Student: What surface of the target does this antibody Fv cover?

Tutor: The target is a bacterial cytochrome c. The Fv covers a helical patch bearing acidic side chains, along with neighboring loops that mix hydrophobic and acidic residues. All structures and effects on binding here are computed estimates, untested by experiment.

Student: These are the sequences, numbered sequentially along each chain.

Target: MDRGVIIYEDFCMNCHLVDGEGVENVIPPLALSDFLMKNREESLKVVKFGQSGKIVVNGKTYNGTMTAMGLTGQEIADVMNYITNSFGNSNAIKFTEQEVLKIEK

Starting Fv: VH: EVQLVESGAEVKKPGSSVKVSCKASGYTFTSYFIHWVRQAPGQGLEWMGGIYPKKDYTYYAQKFQGRVTITADESTSTAYMELSSLRSEDTAVYYCARLILGYNNELDVWGQGTTVTVSS VL: QSALTQPASVSGSLGQSVTISCTGTSSDRRALQFFSWYQQHPGKAPNLMIYETNRPSGVSNRFSGSKSGNTASLTISGLQAEDEADYYCSSVGSRFSIVFGGGTKLTVL

Predicted structure:
Amino acid sequence: MDRGVIIYEDFCMNCHLVDGEGVENVIPPLALSDFLMKNREESLKVVKFGQSGKIVVNGKTYNGTMTAMGLTGQEIADVMNYITNSFGNSNAIKFTEQEVLKIEK
Amino acid sequence: EVQLVESGAEVKKPGSSVKVSCKASGYTFTSYFIHWVRQAPGQGLEWMGGIYPKKDYTYYAQKFQGRVTITADESTSTAYMELSSLRSEDTAVYYCARLILGYNNELDVWGQGTTVTVSS
Amino acid sequence: QSALTQPASVSGSLGQSVTISCTGTSSDRRALQFFSWYQQHPGKAPNLMIYETNRPSGVSNRFSGSKSGNTASLTISGLQAEDEADYYCSSVGSRFSIVFGGGTKLTVL
Repeated sequence: MDRGVIIYEDFCMNCHLVDGEGVENVIPPLALSDFLMKNREESLKVVKFGQSGKIVVNGKTYNGTMTAMGLTGQEIADVMNYITNSFGNSNAIKFTEQEVLKIEK
Repeated sequence: EVQLVESGAEVKKPGSSVKVSCKASGYTFTSYFIHWVRQAPGQGLEWMGGIYPKKDYTYYAQKFQGRVTITADESTSTAYMELSSLRSEDTAVYYCARLILGYNNELDVWGQGTTVTVSS
Repeated sequence: QSALTQPASVSGSLGQSVTISCTGTSSDRRALQFFSWYQQHPGKAPNLMIYETNRPSGVSNRFSGSKSGNTASLTISGLQAEDEADYYCSSVGSRFSIVFGGGTKLTVL
């Protein structure tokens, strides 16, 4: 959690904002995000490798680009544990560095 | 058509305050950060702080913490920067600039700059 | 001190190419994210030229950006007299902060 907050503030918050609310029609929310909470492996791919093209979050389509942040596997696990347990989200299954390292394009 | 228009030049005494306005037009004011960047004569660009009007989030460079106050008035689409306890080294051109949220560090539209001269 | 290091000046001849570097410190990994480049003529506001490797609409294709490791580069090809200006790189910091390099004065010979 503490490590995850630091990673969020340094690499994510400038776009997803303080409460994970995103920017309407531009940046998908992390707060109460069906994509994030229902798509564990795809969410890891987004953070590890970036995302471009269309995705649907909470019934709205987003078609922007999120570049890969160059985070280590541990940093990705830490920030995923933070965001999936913040902003109204709740996740009982902890992310680990080993899980992240196994993720392939 | 996107524009940021700043208030006019100011001449101030040491110890006083200055408040520069930045009126936005041509876009949805609340959906973008407005940042304040200053430039002393012959010097580089120095970030002072910014505001996200939709949520009234404000952040300040540590150097200016306690002396700078940044606000926004949604009804007039205007951001303000107030710098207090002015010193001669605060003589500079003060810019407001819009940040495109999304992907990149893109200050895509800048105000024309407001010259603030602090002299005794 | 700026976390982004630029040369104080560079020069090039008309028609040639120059490259301006911008290097973040190895200890500040945030300075390596989301580089942008601004051109500033005397008495004028800065103007966004490049964000990451992309060029905004209206900016000449003679300007290009690249990034390798902790160094971003602005390359200007086919130098023209009006390219003589100050150039600043910028990156994001934590908590919505913005970092600028110290600036590079380009002289066109």

Is binding preserved in the VL F96Q design?

Tutor: No, it's predicted to be reduced. VL Phe96, in CDR-L3, rests against target Met13, Asn14, Leu17 and Val18, and its backbone hydrogen-bonds to Asn14. Glutamine yields no reliable pose, plausibly because a polar amide covers this largely hydrophobic patch poorly. The starting Fv remains our template, the best design so far.

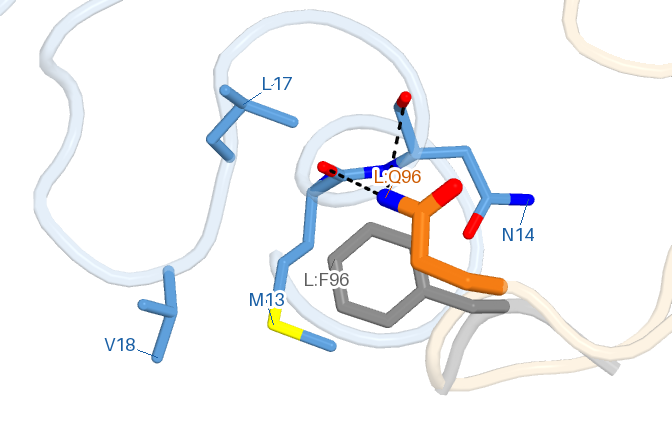
VL F96Q near target Met13, Asn14, Leu17 and Val18, with the old side chain gray, the new one orange and target residues blue. Dashes in these pictures mark polar contacts in a single prediction; the discussion ignores those that don't recur across predictions.

Student: How does VL R29G compare with the template in affinity?

Tutor: It's predicted to fall far short. VL Arg29, in CDR-L1, lies against target Phe11 and forms a salt bridge with Glu75. Glycine has no side chain for either job and may loosen the loop, though its pose is too uncertain to interpret.

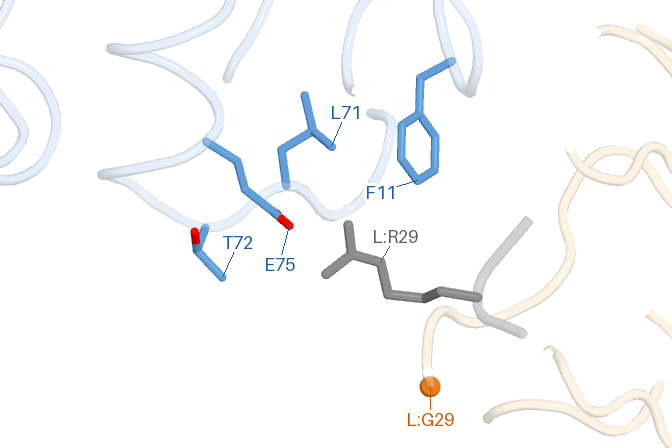
VL R29G laid onto the template's pose, beside target Phe11 and Glu75.

Student: Is VL F96R likely to gain or lose affinity?

Tutor: It's expected to lose a great deal, again without a dependable pose. Positive charge might seem suited to an acidic target, but the patch around target Met13 and Leu17 apparently prefers a nonpolar ring.

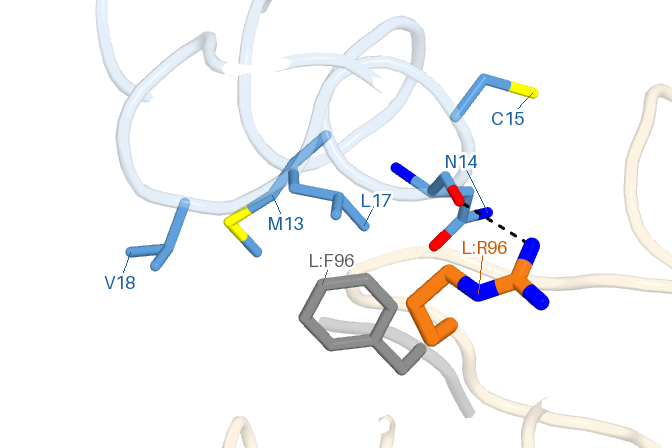
VL F96R beside target Met13, Asn14, Leu17 and Val18.

Student: Is binding preserved with VH N105Q?

Tutor: Preserved and improved, by prediction. VH Asn105, in CDR-H3, has no stable contact, whereas glutamine touches target Asn14 and hydrogen-bonds to its backbone. The extra methylene probably supplies the reach. Although VL Arg30 loses its salt bridge to target Asp10, this design becomes the template.

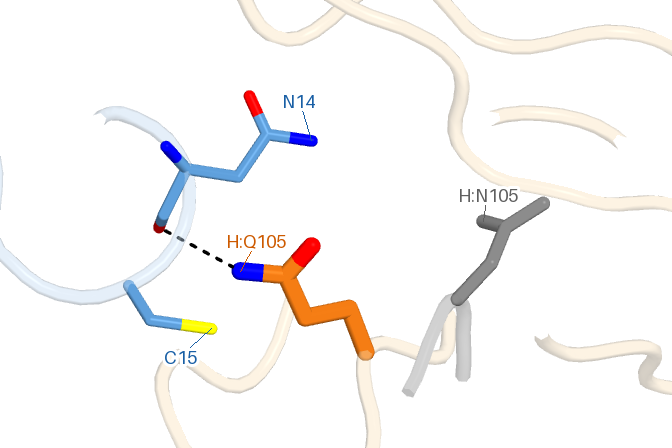
VH N105Q beside target Asn14 and Cys15.

Student: How does VH Y57R/VL R95K compare with that template?

Tutor: Its predicted affinity matches closely. In CDR-H2, arginine at VH 57 stays against target Val18 and trades tyrosine's hydrogen bonds to Asp19 and Glu21 for a salt bridge with Asp19. Lysine at VL 95 pairs with target Glu9, where the template's arginine pairs with Asp10. These look like even exchanges, and neither is kept.

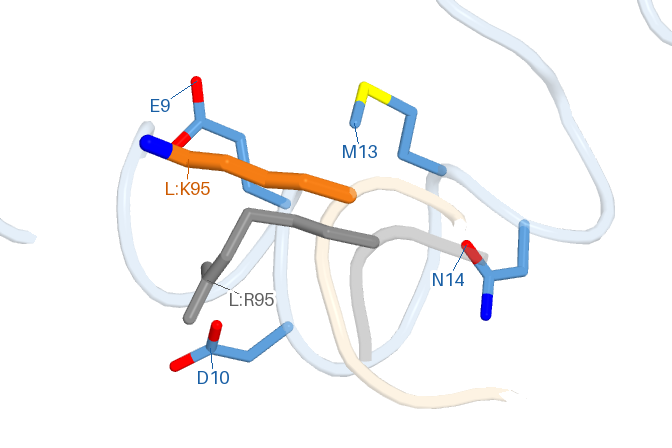
VL R95K beside target Glu9, Asp10, Met13 and Asn14.

Student: Would VL V92I gain or lose affinity?

Tutor: Likely neither; modeled affinity holds. Both side chains at this CDR-L3 position only graze target Asn14, so the added carbon seems to have little to cover. The template stands.

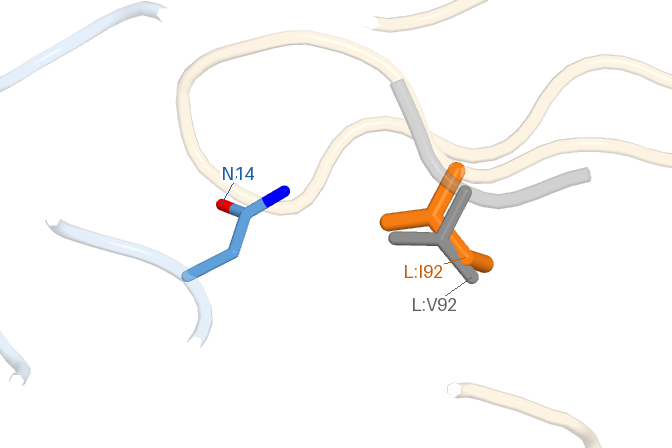
VL V92I beside target Asn14.

Student: Does VH Y103M/VL R95K preserve binding?

Tutor: Yes, essentially, in the prediction. In CDR-H3, VH Tyr103 contacts target Thr65, while methionine settles against Met66, Thr67 and Met69. VL Lys95 still touches target Glu9 and Met13 but lacks the salt bridge to Asp10. Gains and losses may cancel, and neither mutation carries forward.

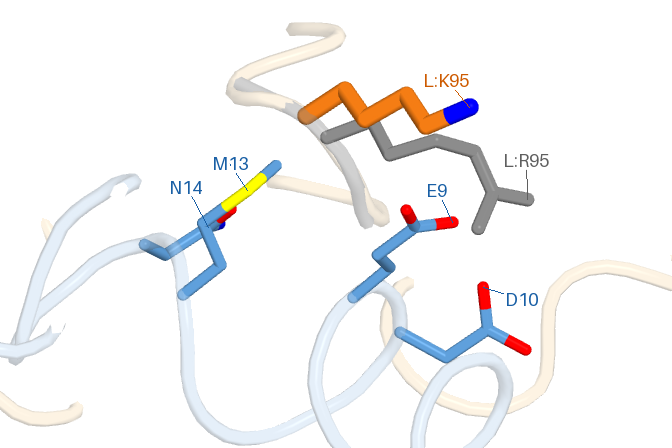
VL R95K with target Glu9, Asp10, Met13 and Asn14.

Student: How does VL R95E/F96Y measure up to the template?

Tutor: Its predicted affinity falls short. VL Glu95 puts negative charge near target Glu9, replacing a salt bridge to Asp10 with probable repulsion. VL Tyr96 hydrogen-bonds to the target backbone at Met13 and Asn14 but gives up packing against Met13 and Leu17. Either mutation could be responsible.

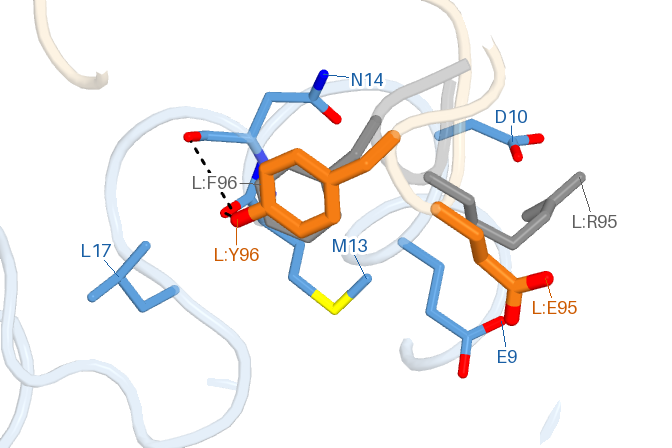
VL R95E/F96Y beside target Glu9, Asp10, Met13, Asn14 and Leu17.

Student: Is VL S94I likely to gain or lose affinity?

Tutor: It's predicted to gain. Both serine and isoleucine at this CDR-L3 position contact target Asp10, but the larger, branched side chain may fit the helix more snugly. Elsewhere, VL Arg30 picks up target Phe11, and VH Leu101 shifts from target Val23 to Leu17. This becomes the template.

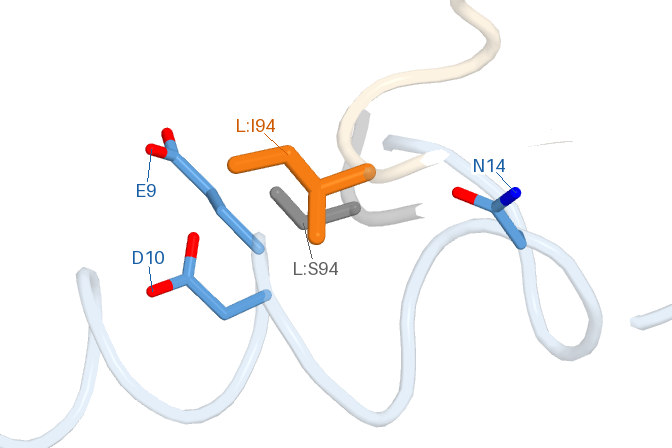
VL S94I beside target Glu9, Asp10 and Asn14.

Student: Is binding preserved with VL F35L?

Tutor: Yes, predicted binding is essentially unchanged. Neither residue at this CDR-L1 position engages the target consistently, and the contacts that shift elsewhere appear to balance. The template keeps phenylalanine.

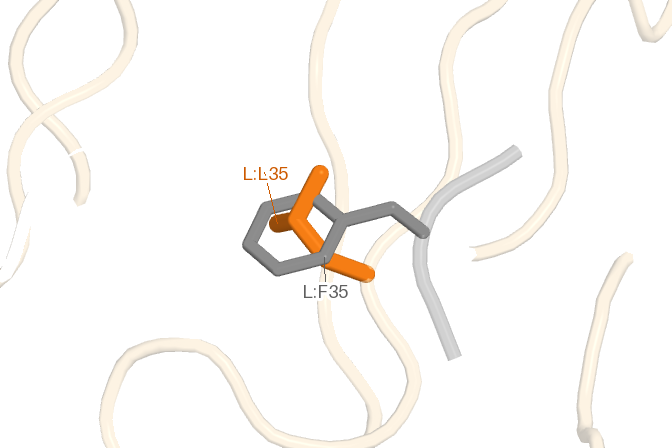
VL F35L, with no target residue close enough to draw.

Student: How does VH Y52H compare in affinity?

Tutor: It's predicted to fall far below the template. VH Tyr52, in CDR-H2, only brushes target Leu17 and Glu21, and histidine still brushes Leu17. Such light contacts don't explain so large a loss.

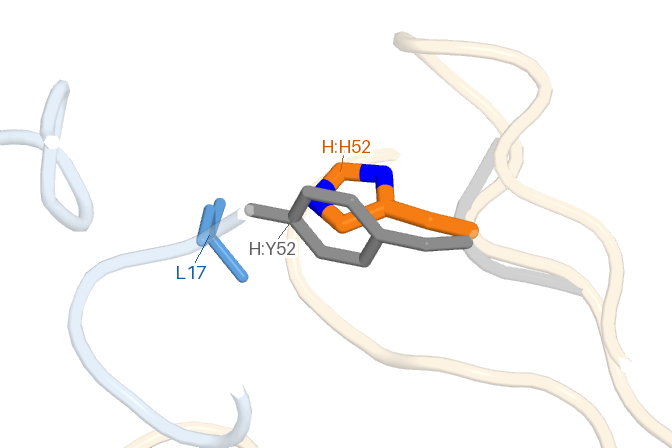
VH Y52H near target Leu17, with the old binder laid onto the new pose.

Student: Should I expect VH E106P/VL V92I to gain or lose affinity?

Tutor: A gain is predicted, and both mutations enter the template. VH 106 has no lasting target contact before or after, and VL 92 still just grazes target Asn14. Elsewhere, VH Tyr57 regains a hydrogen bond to target Glu21, and VH Leu101 regains target Val23. Proline might stiffen CDR-H3, or removing a negative charge might help near this acidic surface. VL V92I alone is neutral on an earlier template, which points toward proline, but the pair may act together.

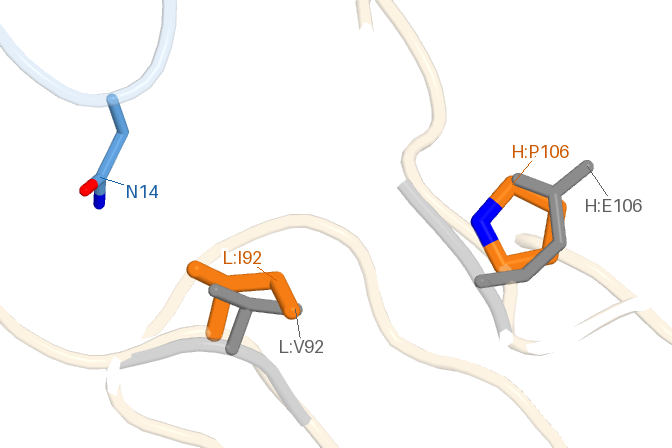
VH E106P/VL V92I with target Asn14.

Student: Is binding preserved in VH K55Y/Y57M?

Tutor: No, it's predicted to be greatly reduced. Tyrosine at VH 55 touches target Val18 and hydrogen-bonds to Asp19 and Glu21, but lysine's salt bridge to Asp19 is gone. Methionine at VH 57 retains only target Val18, losing the hydrogen bonds to Asp19 and Glu21. Relocating the tyrosine apparently cannot replace the original pair, though the mutations' effects can't be separated.

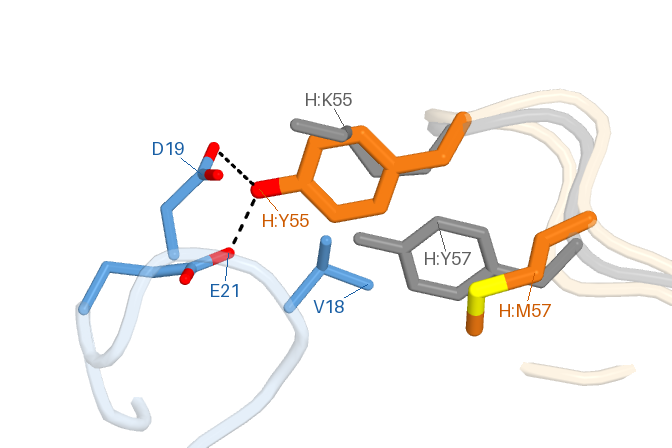
VH K55Y/Y57M near target Val18, Asp19 and Glu21, with the old binder laid onto the new pose.

Student: Where does VH L101A stand against the template?

Tutor: It falls short in modeled affinity. VH Leu101, in CDR-H3, spans target Leu17 and Val23, while alanine scarcely reaches Val23. VH Tyr103 and VH Gln105 also lose hydrogen bonds to the target backbone, suggesting that leucine both covers a hydrophobic spot and steadies its loop.

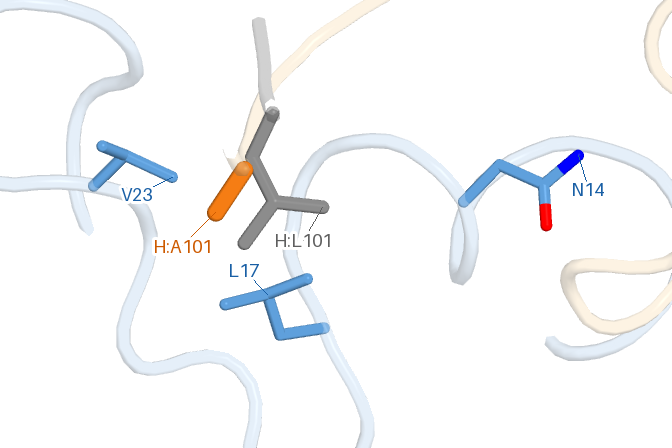
VH L101A beside target Asn14, Leu17 and Val23.

Student: Is VL I94S likely to gain or lose affinity?

Tutor: It's expected to lose heavily. Isoleucine sits against target Asp10, whereas the restored serine only skims Glu9 and Asp10. VH Tyr103 also loses its hydrogen bond to target Val26. This reversal supports the idea that bulk here helps seat the Fv.

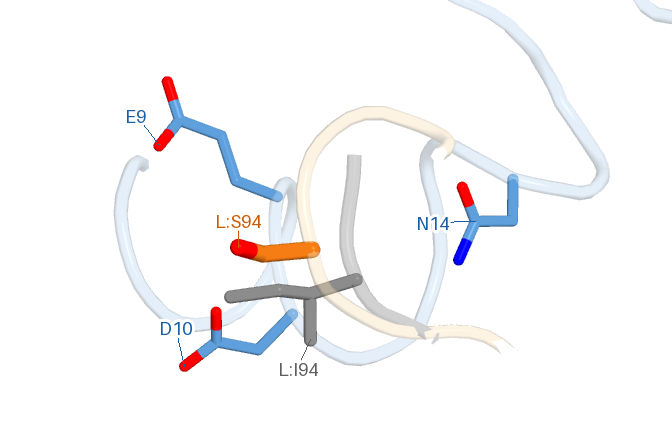
VL I94S beside target Glu9, Asp10 and Asn14.

Student: Does VH Y57S/Y103V preserve binding?

Tutor: No, predicted binding is reduced. Serine at VH 57 loses tyrosine's hold on target Val18, Asp19 and Glu21. In this template, VH Tyr103 lies along target Val26, Ile27, Gly64 and Thr65 and hydrogen-bonds to the Val26 backbone; valine makes only glancing contacts. Both replacements seem too short, but their shares of the loss are unknown.

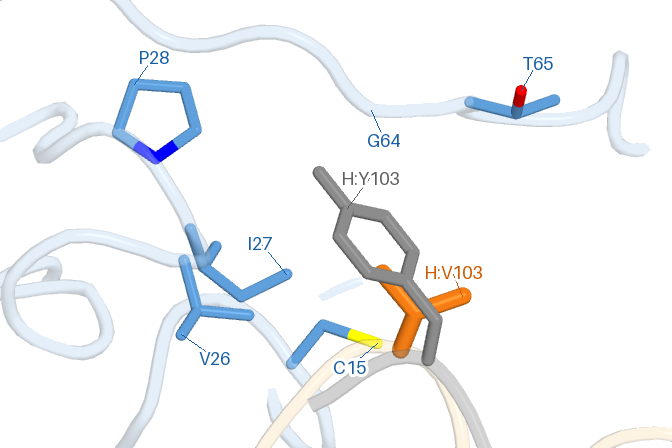
VH Y103V beside target Cys15, Val26, Ile27, Gly64 and Thr65.

Student: How does VL A31G compare with the template?

Tutor: It matches closely in predicted affinity. Neither residue at this CDR-L1 position makes a persistent target contact, so the methyl group seems dispensable. The mutation isn't adopted.

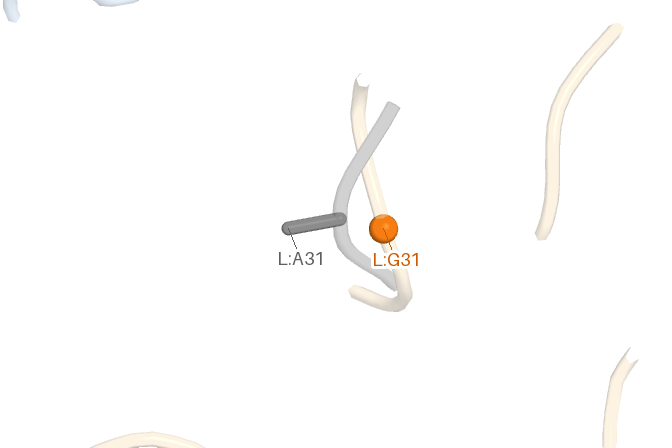
VL A31G, with no target residue near enough to show.

Student: Which design comes out best overall?

Tutor: The one carrying VH N105Q/E106P and VL V92I/S94I. It's predicted to bind far better than the starting Fv, with a confidently modeled interface.

Final Fv: VH: EVQLVESGAEVKKPGSSVKVSCKASGYTFTSYFIHWVRQAPGQGLEWMGGIYPKKDYTYYAQKFQGRVTITADESTSTAYMELSSLRSEDTAVYYCARLILGYNQPLDVWGQGTTVTVSS VL: QSALTQPASVSGSLGQSVTISCTGTSSDRRALQFFSWYQQHPGKAPNLMIYETNRPSGVSNRFSGSKSGNTASLTISGLQAEDEADYYCSSIGIRFSIVFGGGTKLTVL

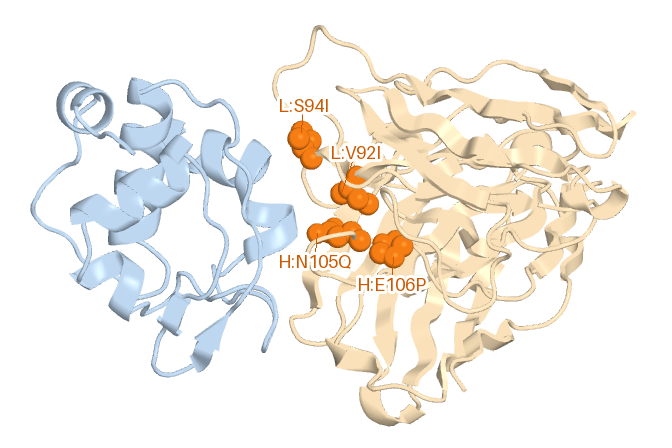
The whole final complex, with the target pale blue, the binder pale orange and side chains that differ from the start as orange spheres.

Student: What does this target want from a binder?

Tutor: The predictions favor hydrophobic cover around target Leu17, from VL Phe96 and VH Leu101, with positive side chains meeting the acids: VL Arg29 at target Glu75, VL Arg30 at Asp10, VL Arg95 at Glu9 and VH Lys55 at Asp19. They also favor isoleucine's bulk at VL 94, glutamine's reach at VH 105, and proline at VH 106 alongside isoleucine at VL 92.

Tyrosines suit VH 52, 57 and 103, although paired designs tolerate arginine at VH 57, methionine at VH 103 and lysine at VL 95. The predictions argue against polar or charged replacements at VL 96, histidine at VH 52, and small side chains at VL 29, VL 94 or VH 101. Less certainly, since the evidence comes from paired mutations, they discourage an acid at VL 95, losing the charge at VH 55, and short residues at VH 57 and 103.